# Side-chain substitutions in a nanobody against a clostridial nucleotidyltransferase

The surface covered by the nanobody ran from an aromatic helix face, across a neighbouring strand bearing both acidic and basic side chains, to an acidic loop. It belonged to a predicted nucleotidyltransferase from Clostridia. Every structure and every effect on binding described here was computed, and none was measured.

Target sequence: MNSPEEVTRVRRFLLEREEKMRQARELARGQVIARLKHALQVVAPLFPVDRVYLYGSMLSGRWRQDSDLDLAVEGDLSSSELFKLWAELDRLLEQEIDLREMSRLPFREKIQREGILLYERKDPSPY

Starting nanobody: EVQLVESGGGLVKPGGSLRLSCAASGFTLSDYNMAWFRQAPGKEREFVSAIFWSGFTYYADSVKGRFTISRDNAKNSLYLQMNSLRAEDTAVYYCARGDPDRYSIRASSYDYWGQGTLVTVSS

Residues were numbered sequentially along each chain, without an antibody numbering scheme. In the starting model, the binder's CDR2 loop lay against the target helix carrying S79, F83, W86 and D90. Its CDR3 loop followed the target strand around D98 and R100 and reached the loop at D68. Each step was made on the current lead, the best design up to that point, and compared with it.

## 1. S104L

With S104L in CDR3, the nanobody was predicted to bind much more weakly. The serine had rested against target D98, whereas the leucine variant could not be placed on the target with confidence. Leucine is larger and cannot hydrogen-bond through its side chain, so it may have suited neither the space nor the nearby carboxylate. The starting design remained the current lead.

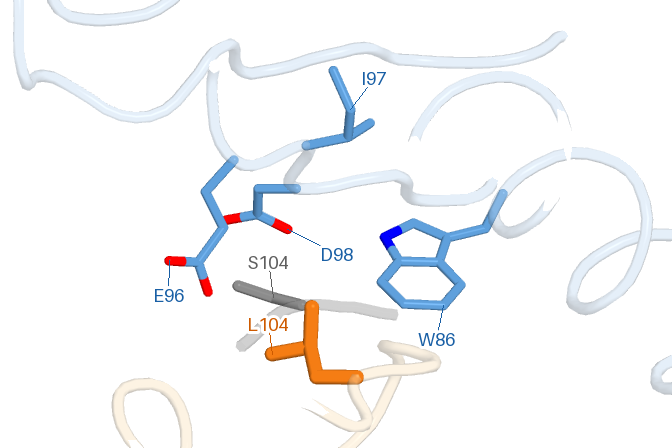
Binder substitution S104L with target W86, E96, I97 and D98, showing the old side chain in gray, the new one in orange and target residues in blue. Throughout, dashed lines are the polar contacts of just the one model drawn; some don't hold up in repeat predictions, and the text doesn't count them.

## 2. S109R

S109R, further along CDR3, made binding less likely, by the model, and was discarded. The serine had formed a hydrogen bond to target D98, and no reliable arrangement of the complex emerged with arginine. A positive charge might seem a natural partner for aspartate, but the long side chain probably could not fit where a short hydroxyl had served.

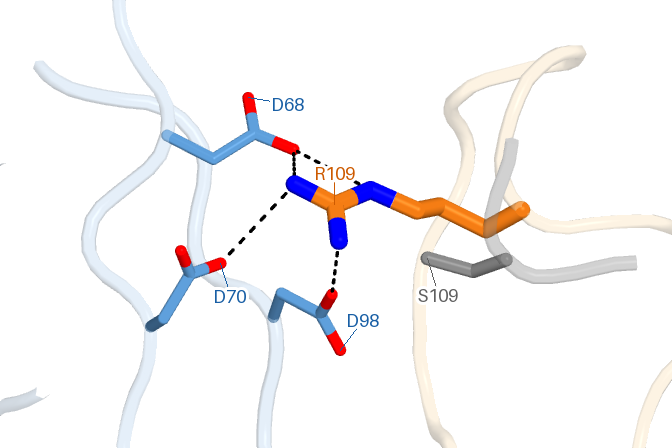
Binder substitution S109R beside target D68, D70 and D98.

## 3. F56T

The CDR2 substitution F56T left predicted binding about the same. Phenylalanine had lain against target S80 and F83, while threonine touched only F83. The aromatic ring and its contact with S80 therefore seemed dispensable, although with nothing gained the current lead kept F56.

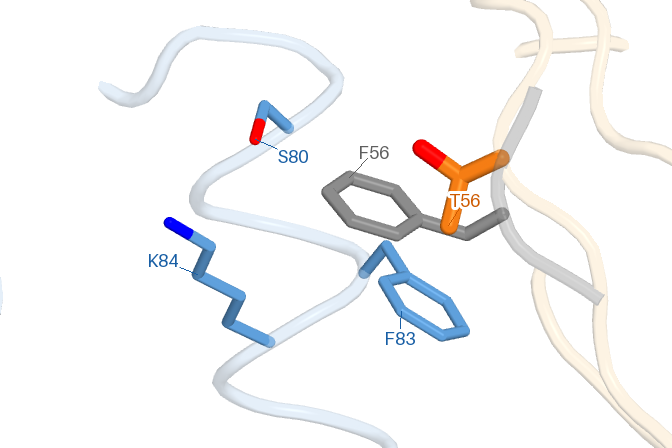
Binder substitution F56T with target S80, F83 and K84.

## 4. I105T

I105T in CDR3 was expected to give a stronger binder, and it was carried forward. Isoleucine had contacted both W86 and E96 of the target, and threonine retained only W86. The lost contact did not by itself explain the gain. One possibility was that a smaller side chain sat more comfortably between the tryptophan and the glutamate.

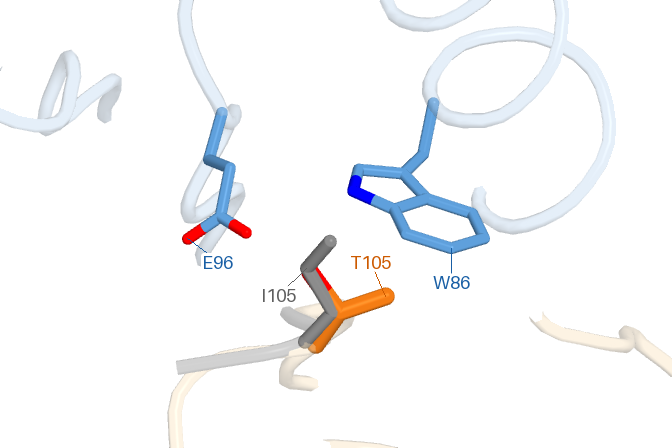
Binder substitution I105T next to target W86 and E96.

## 5. T105V

At the same position, T105V made no appreciable difference to predicted binding, so threonine stayed. Valine, which has nearly the same shape but a methyl in place of the hydroxyl, kept the contact with target W86 and restored the one with E96. This suggested that the preceding gain owed more to reduced size than to the hydroxyl or to separation from E96.

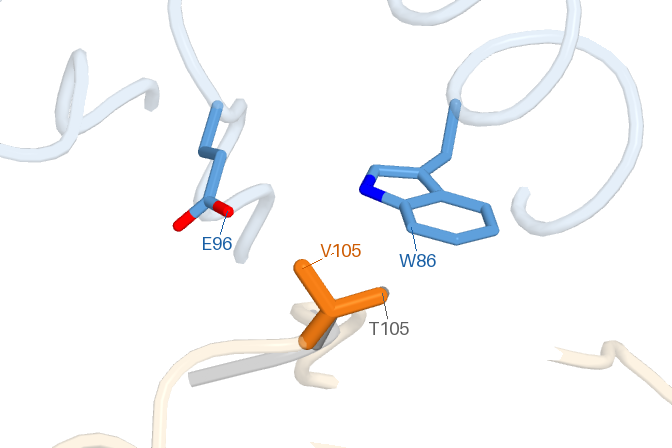
Binder substitution T105V with target W86 and E96.

## 6. Y58N

The variant carrying Y58N in CDR2 was predicted to bind more weakly and was set aside. Tyrosine had laid its ring against target F83 and W86 while hydrogen-bonding to D90. Asparagine kept only the W86 contact. Although polar, it was apparently too short to cover the aromatic patch and reach the aspartate further along the helix.

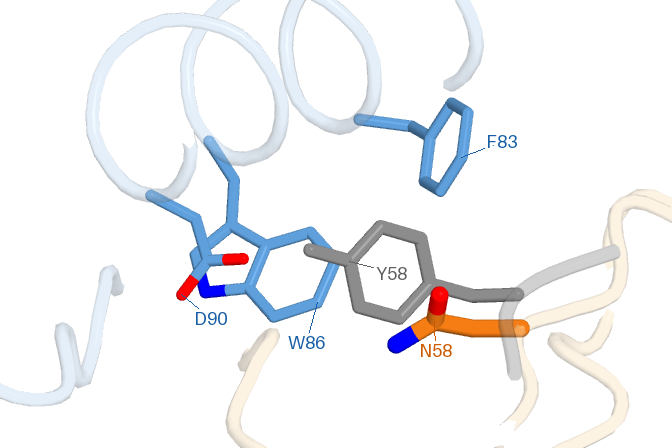
Binder substitution Y58N with target F83, W86 and D90.

## 7. R102L and Y110F

Together, the CDR3 substitutions R102L and Y110F gave a design predicted to bind more tightly, which became the current lead. Binder R102 had formed a salt bridge with target D98, but also brought its positive charge close to target R100. Leucine stayed in contact with both residues and carried no charge. Position 110 had no persistent contact with the target as either tyrosine or phenylalanine.

Elsewhere, binder Y58 settled against target D90, and binder S104 exchanged its packing against D98 for a hydrogen bond. Binder R106 also ceased packing against D98, and binder D101 lost its backbone hydrogen bond with target E101. Relief of charge repulsion was a plausible source of the gain, but neither substitution was tested alone, so neither could be credited.

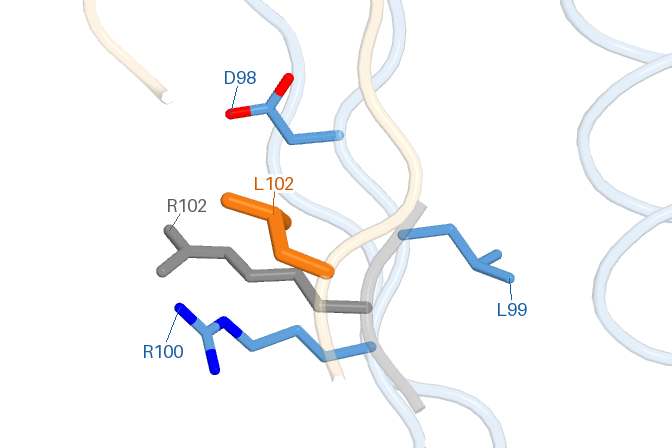
Binder substitution R102L with target D98, L99 and R100.

## 8. S30G

S30G in CDR1 produced a design about as likely to bind as the current lead, by the model, and was not retained. Neither serine nor glycine engaged the target consistently, which fitted the lack of effect.

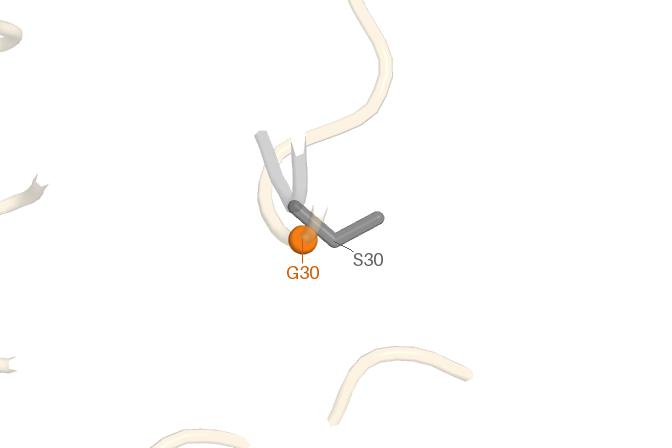
Binder substitution S30G, with no target residue near enough to be drawn.

## 9. S54E

Predicted binding was essentially unchanged by S54E in CDR2. Serine had only grazed target S79, and the longer glutamate made fuller contact with it. Extra contact at this end of the helix seemed to offer little, and the current lead kept S54.

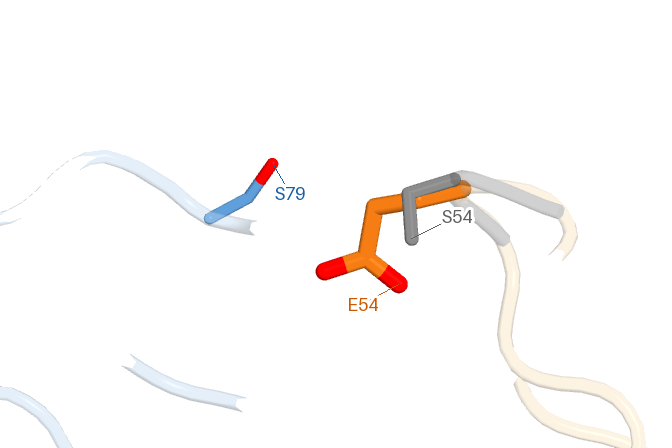
Binder substitution S54E beside target S79.

## 10. R106Y

R106Y in CDR3 was expected to yield a far weaker binder and was rejected. Arginine had rested on target D68 and formed salt bridges with D68, D70 and D98. Tyrosine instead hydrogen-bonded to the backbone of target S67 and D68 and lay against those residues and E96, while binder S104 regained its packing against D98. These new contacts apparently could not replace a positive charge within a cluster of carboxylates.

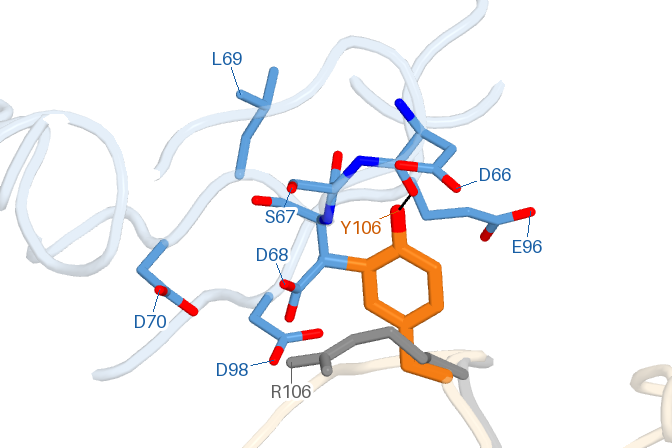
Binder substitution R106Y among target residues including S67, D68, D70, E96 and D98.

## 11. D101E

After D101E in CDR3, the nanobody was predicted to bind more weakly, so aspartate was kept. Binder D101, initially paired with target R100, by now lay against target R104 and formed a salt bridge with it. Glutamate did the same, so the contacts did not explain the loss. Its additional methylene may have made the same pairing less favorable in geometry.

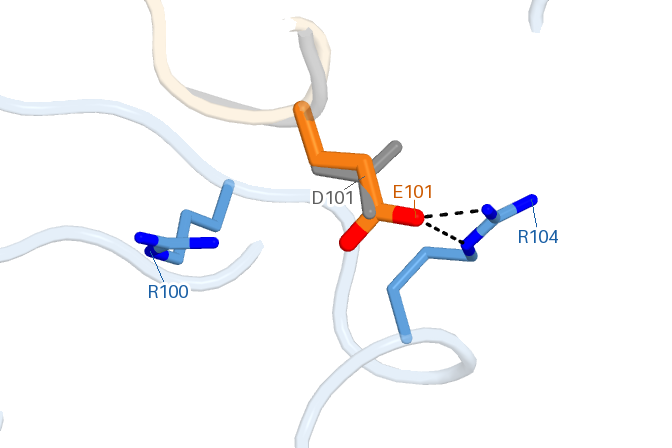
Binder substitution D101E with target R100 and R104.

## 12. W53A

W53A in CDR2 made the nanobody more likely to bind, by the model, and entered the current lead. Tryptophan had leaned on target S79, whereas alanine made no lasting contact. No new interaction accounted for the improvement. The bulky indole may have hindered the seating of the loop more than its contact with a small polar residue helped.

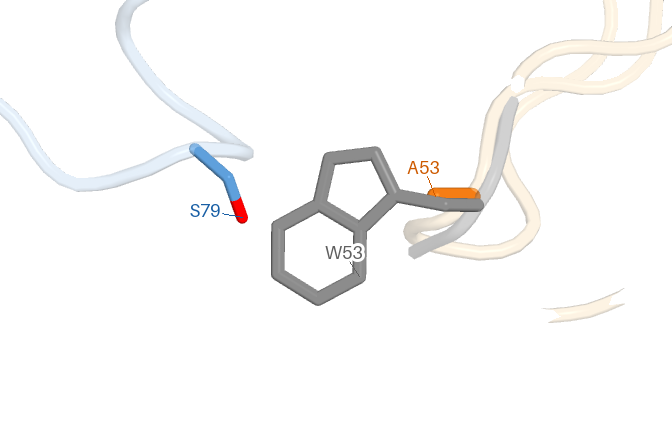
Binder substitution W53A near target S79.

## 13. D101P

D101P led to much weaker predicted binding and was dropped. The binder's aspartate had been salt-bridged to target R104, but proline merely brushed target L99, R100 and R104. Binder Y103 also lost its packing against target L99. Proline removes the charge and restricts the backbone, so it may have both broken an ion pair and disturbed the adjoining stretch of CDR3.

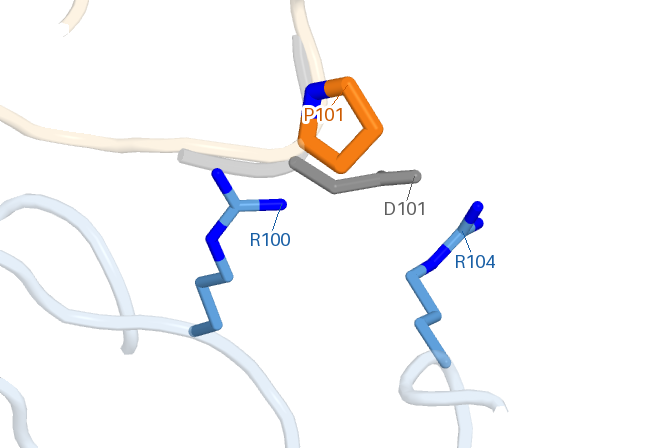
Binder substitution D101P beside target R100 and R104.

## 14. F56W and T105D

Combining F56W in CDR2 with T105D in CDR3 made binding far less likely, by the model, and neither was kept. Binder F56 had contacted target S80 and F83, and T105 had contacted W86, but the variant had no dependable placement on the target. Tryptophan might have crowded the helix, or aspartate might have been unfavorable beside target W86 and the acidic E96. The two effects could not be separated.

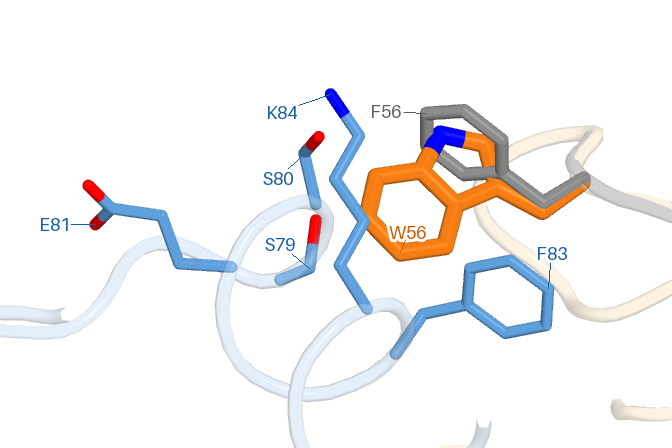
Binder substitution F56W, with the variant laid onto the earlier design's pose, beside target S79, S80, E81, F83 and K84.

## 15. S54G and D99R

The design with S54G in CDR2 and D99R in CDR3 was expected to be a weaker binder, leaving the current lead in place. Glycine gave up a marginal contact with target S79. Arginine replaced the salt bridge between binder D99 and target R100 with a close approach of positive charges, and binder Y103 lost its packing against target L99. Charge reversal seemed the likelier cause, although a contribution from the more flexible glycine could not be excluded.

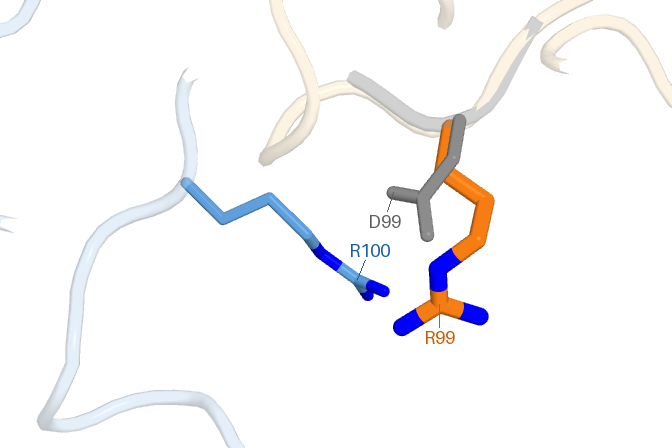
Binder substitution D99R next to target R100.

## 16. S104M

S104M in CDR3 was predicted to weaken binding greatly and was not adopted. Serine had been tucked against target D98 and hydrogen-bonded to it, while the methionine variant gave no trustworthy model of the complex. Both branched leucine and flexible methionine had now fared badly here, which pointed to a need for a small, probably polar, side chain.

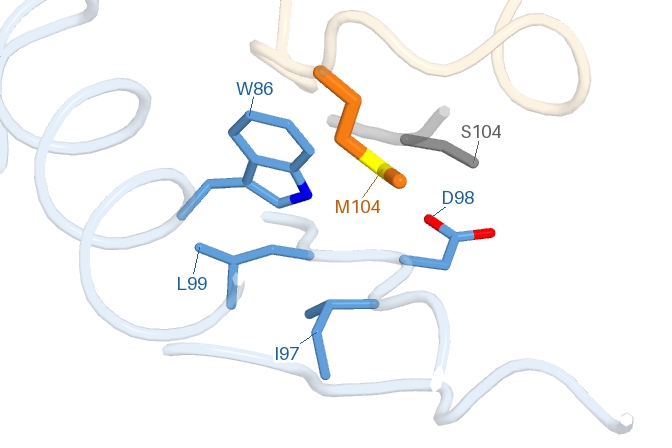
Binder substitution S104M with target W86, I97, D98 and L99.

## 17. D101W

A far weaker binder was expected from D101W, and the current lead again kept aspartate. Tryptophan still lay against target R104 but could not form the salt bridge. Binder D99 also lost its salt bridge with target R100, and binder Y58 its packing against target A87 and D90, suggesting that the large ring shifted the wider interface. With the glutamate and proline results, this implied that both charge and compactness mattered at binder position 101.

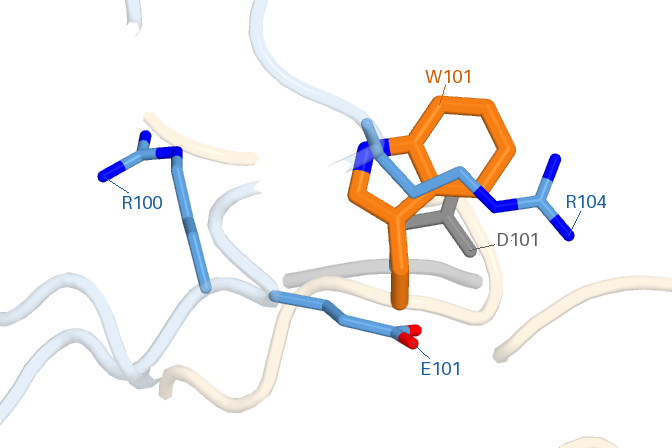
Binder substitution D101W with target R100, E101 and R104.

## 18. D99L and Y103W

With D99L and Y103W in CDR3, the nanobody was predicted to bind more weakly, and the pair was discarded. Leucine lost the salt bridge to target R100 and found no stable contact, while binder D101 switched its salt bridge from target R104 to R100. Tryptophan reproduced the tyrosine's contacts with target L82, F83, W86 and L99, including the backbone hydrogen bonds to W86 and L99. The altered charge pairing was thus the more evident explanation, but a cost from the larger ring remained possible.

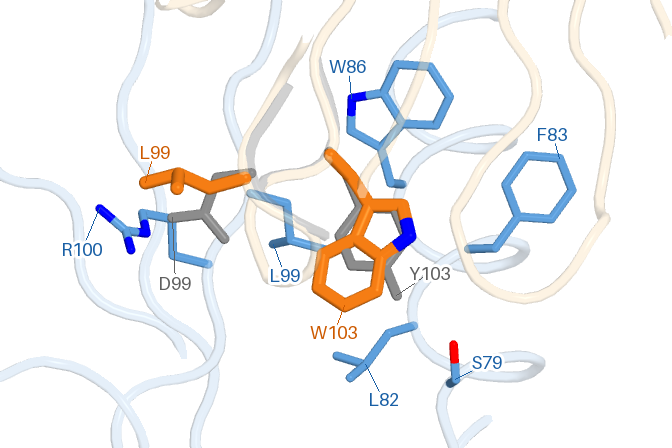
Binder substitutions Y103W and D99L with target S79, L82, F83, W86, L99 and R100.

## The best design and the preferences of the target

The best design overall was the one reached in step 12, carrying W53A, R102L, I105T and Y110F. It was predicted to bind far more tightly than the starting nanobody, and its interface was modelled with confidence.

Final nanobody: EVQLVESGGGLVKPGGSLRLSCAASGFTLSDYNMAWFRQAPGKEREFVSAIFASGFTYYADSVKGRFTISRDNAKNSLYLQMNSLRAEDTAVYYCARGDPDLYSTRASSFDYWGQGTLVTVSS

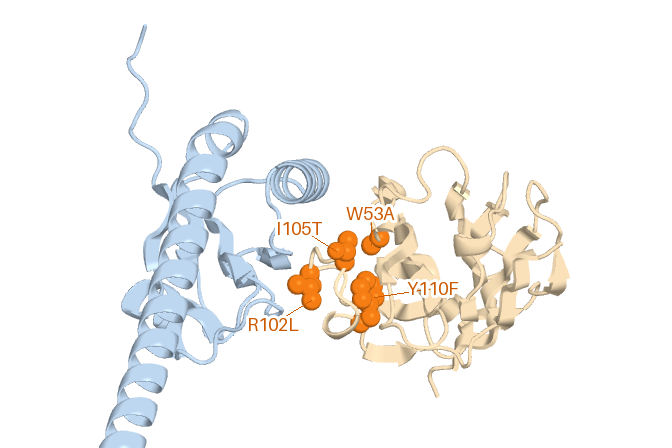
The whole final complex, with the target in pale blue, the binder in pale orange and side chains that differ from the start as orange spheres.

On the target helix, the predictions favored aromatic cover of F83 and W86, supplied by binder F52, Y58 and Y103. Tyrosine suited position 58, probably because it could also hydrogen-bond to target D90. Binder Y103 linked the helix to the strand through backbone pairing with target L99, although it was never varied alone and F52 was not varied at all. Nearby, less bulk was acceptable or preferred: threonine did as well as phenylalanine at binder position 56, alanine improved on tryptophan at 53, and threonine or valine suited 105.

Around the strand and acidic loop, the predictions favored matched charges. Aspartates at binder positions 99 and 101 paired with target R100 and R104, respectively. Binder R106 faced the acidic patch, where in the final model it rested on D68 and formed a salt bridge with E96. Small serines at binder positions 104 and 109 hydrogen-bonded to target D98, and neutral L102, introduced together with F110, lay across target D98 and R100.

The changes to avoid, by the model, were large side chains at binder positions 104 and 109, loss of the positive charge at 106, a short replacement for Y58, and a longer, bulkier or more rigid residue in place of D101. Replacing D99 and combining F56W with T105D were also disfavored, though that evidence came only from paired substitutions.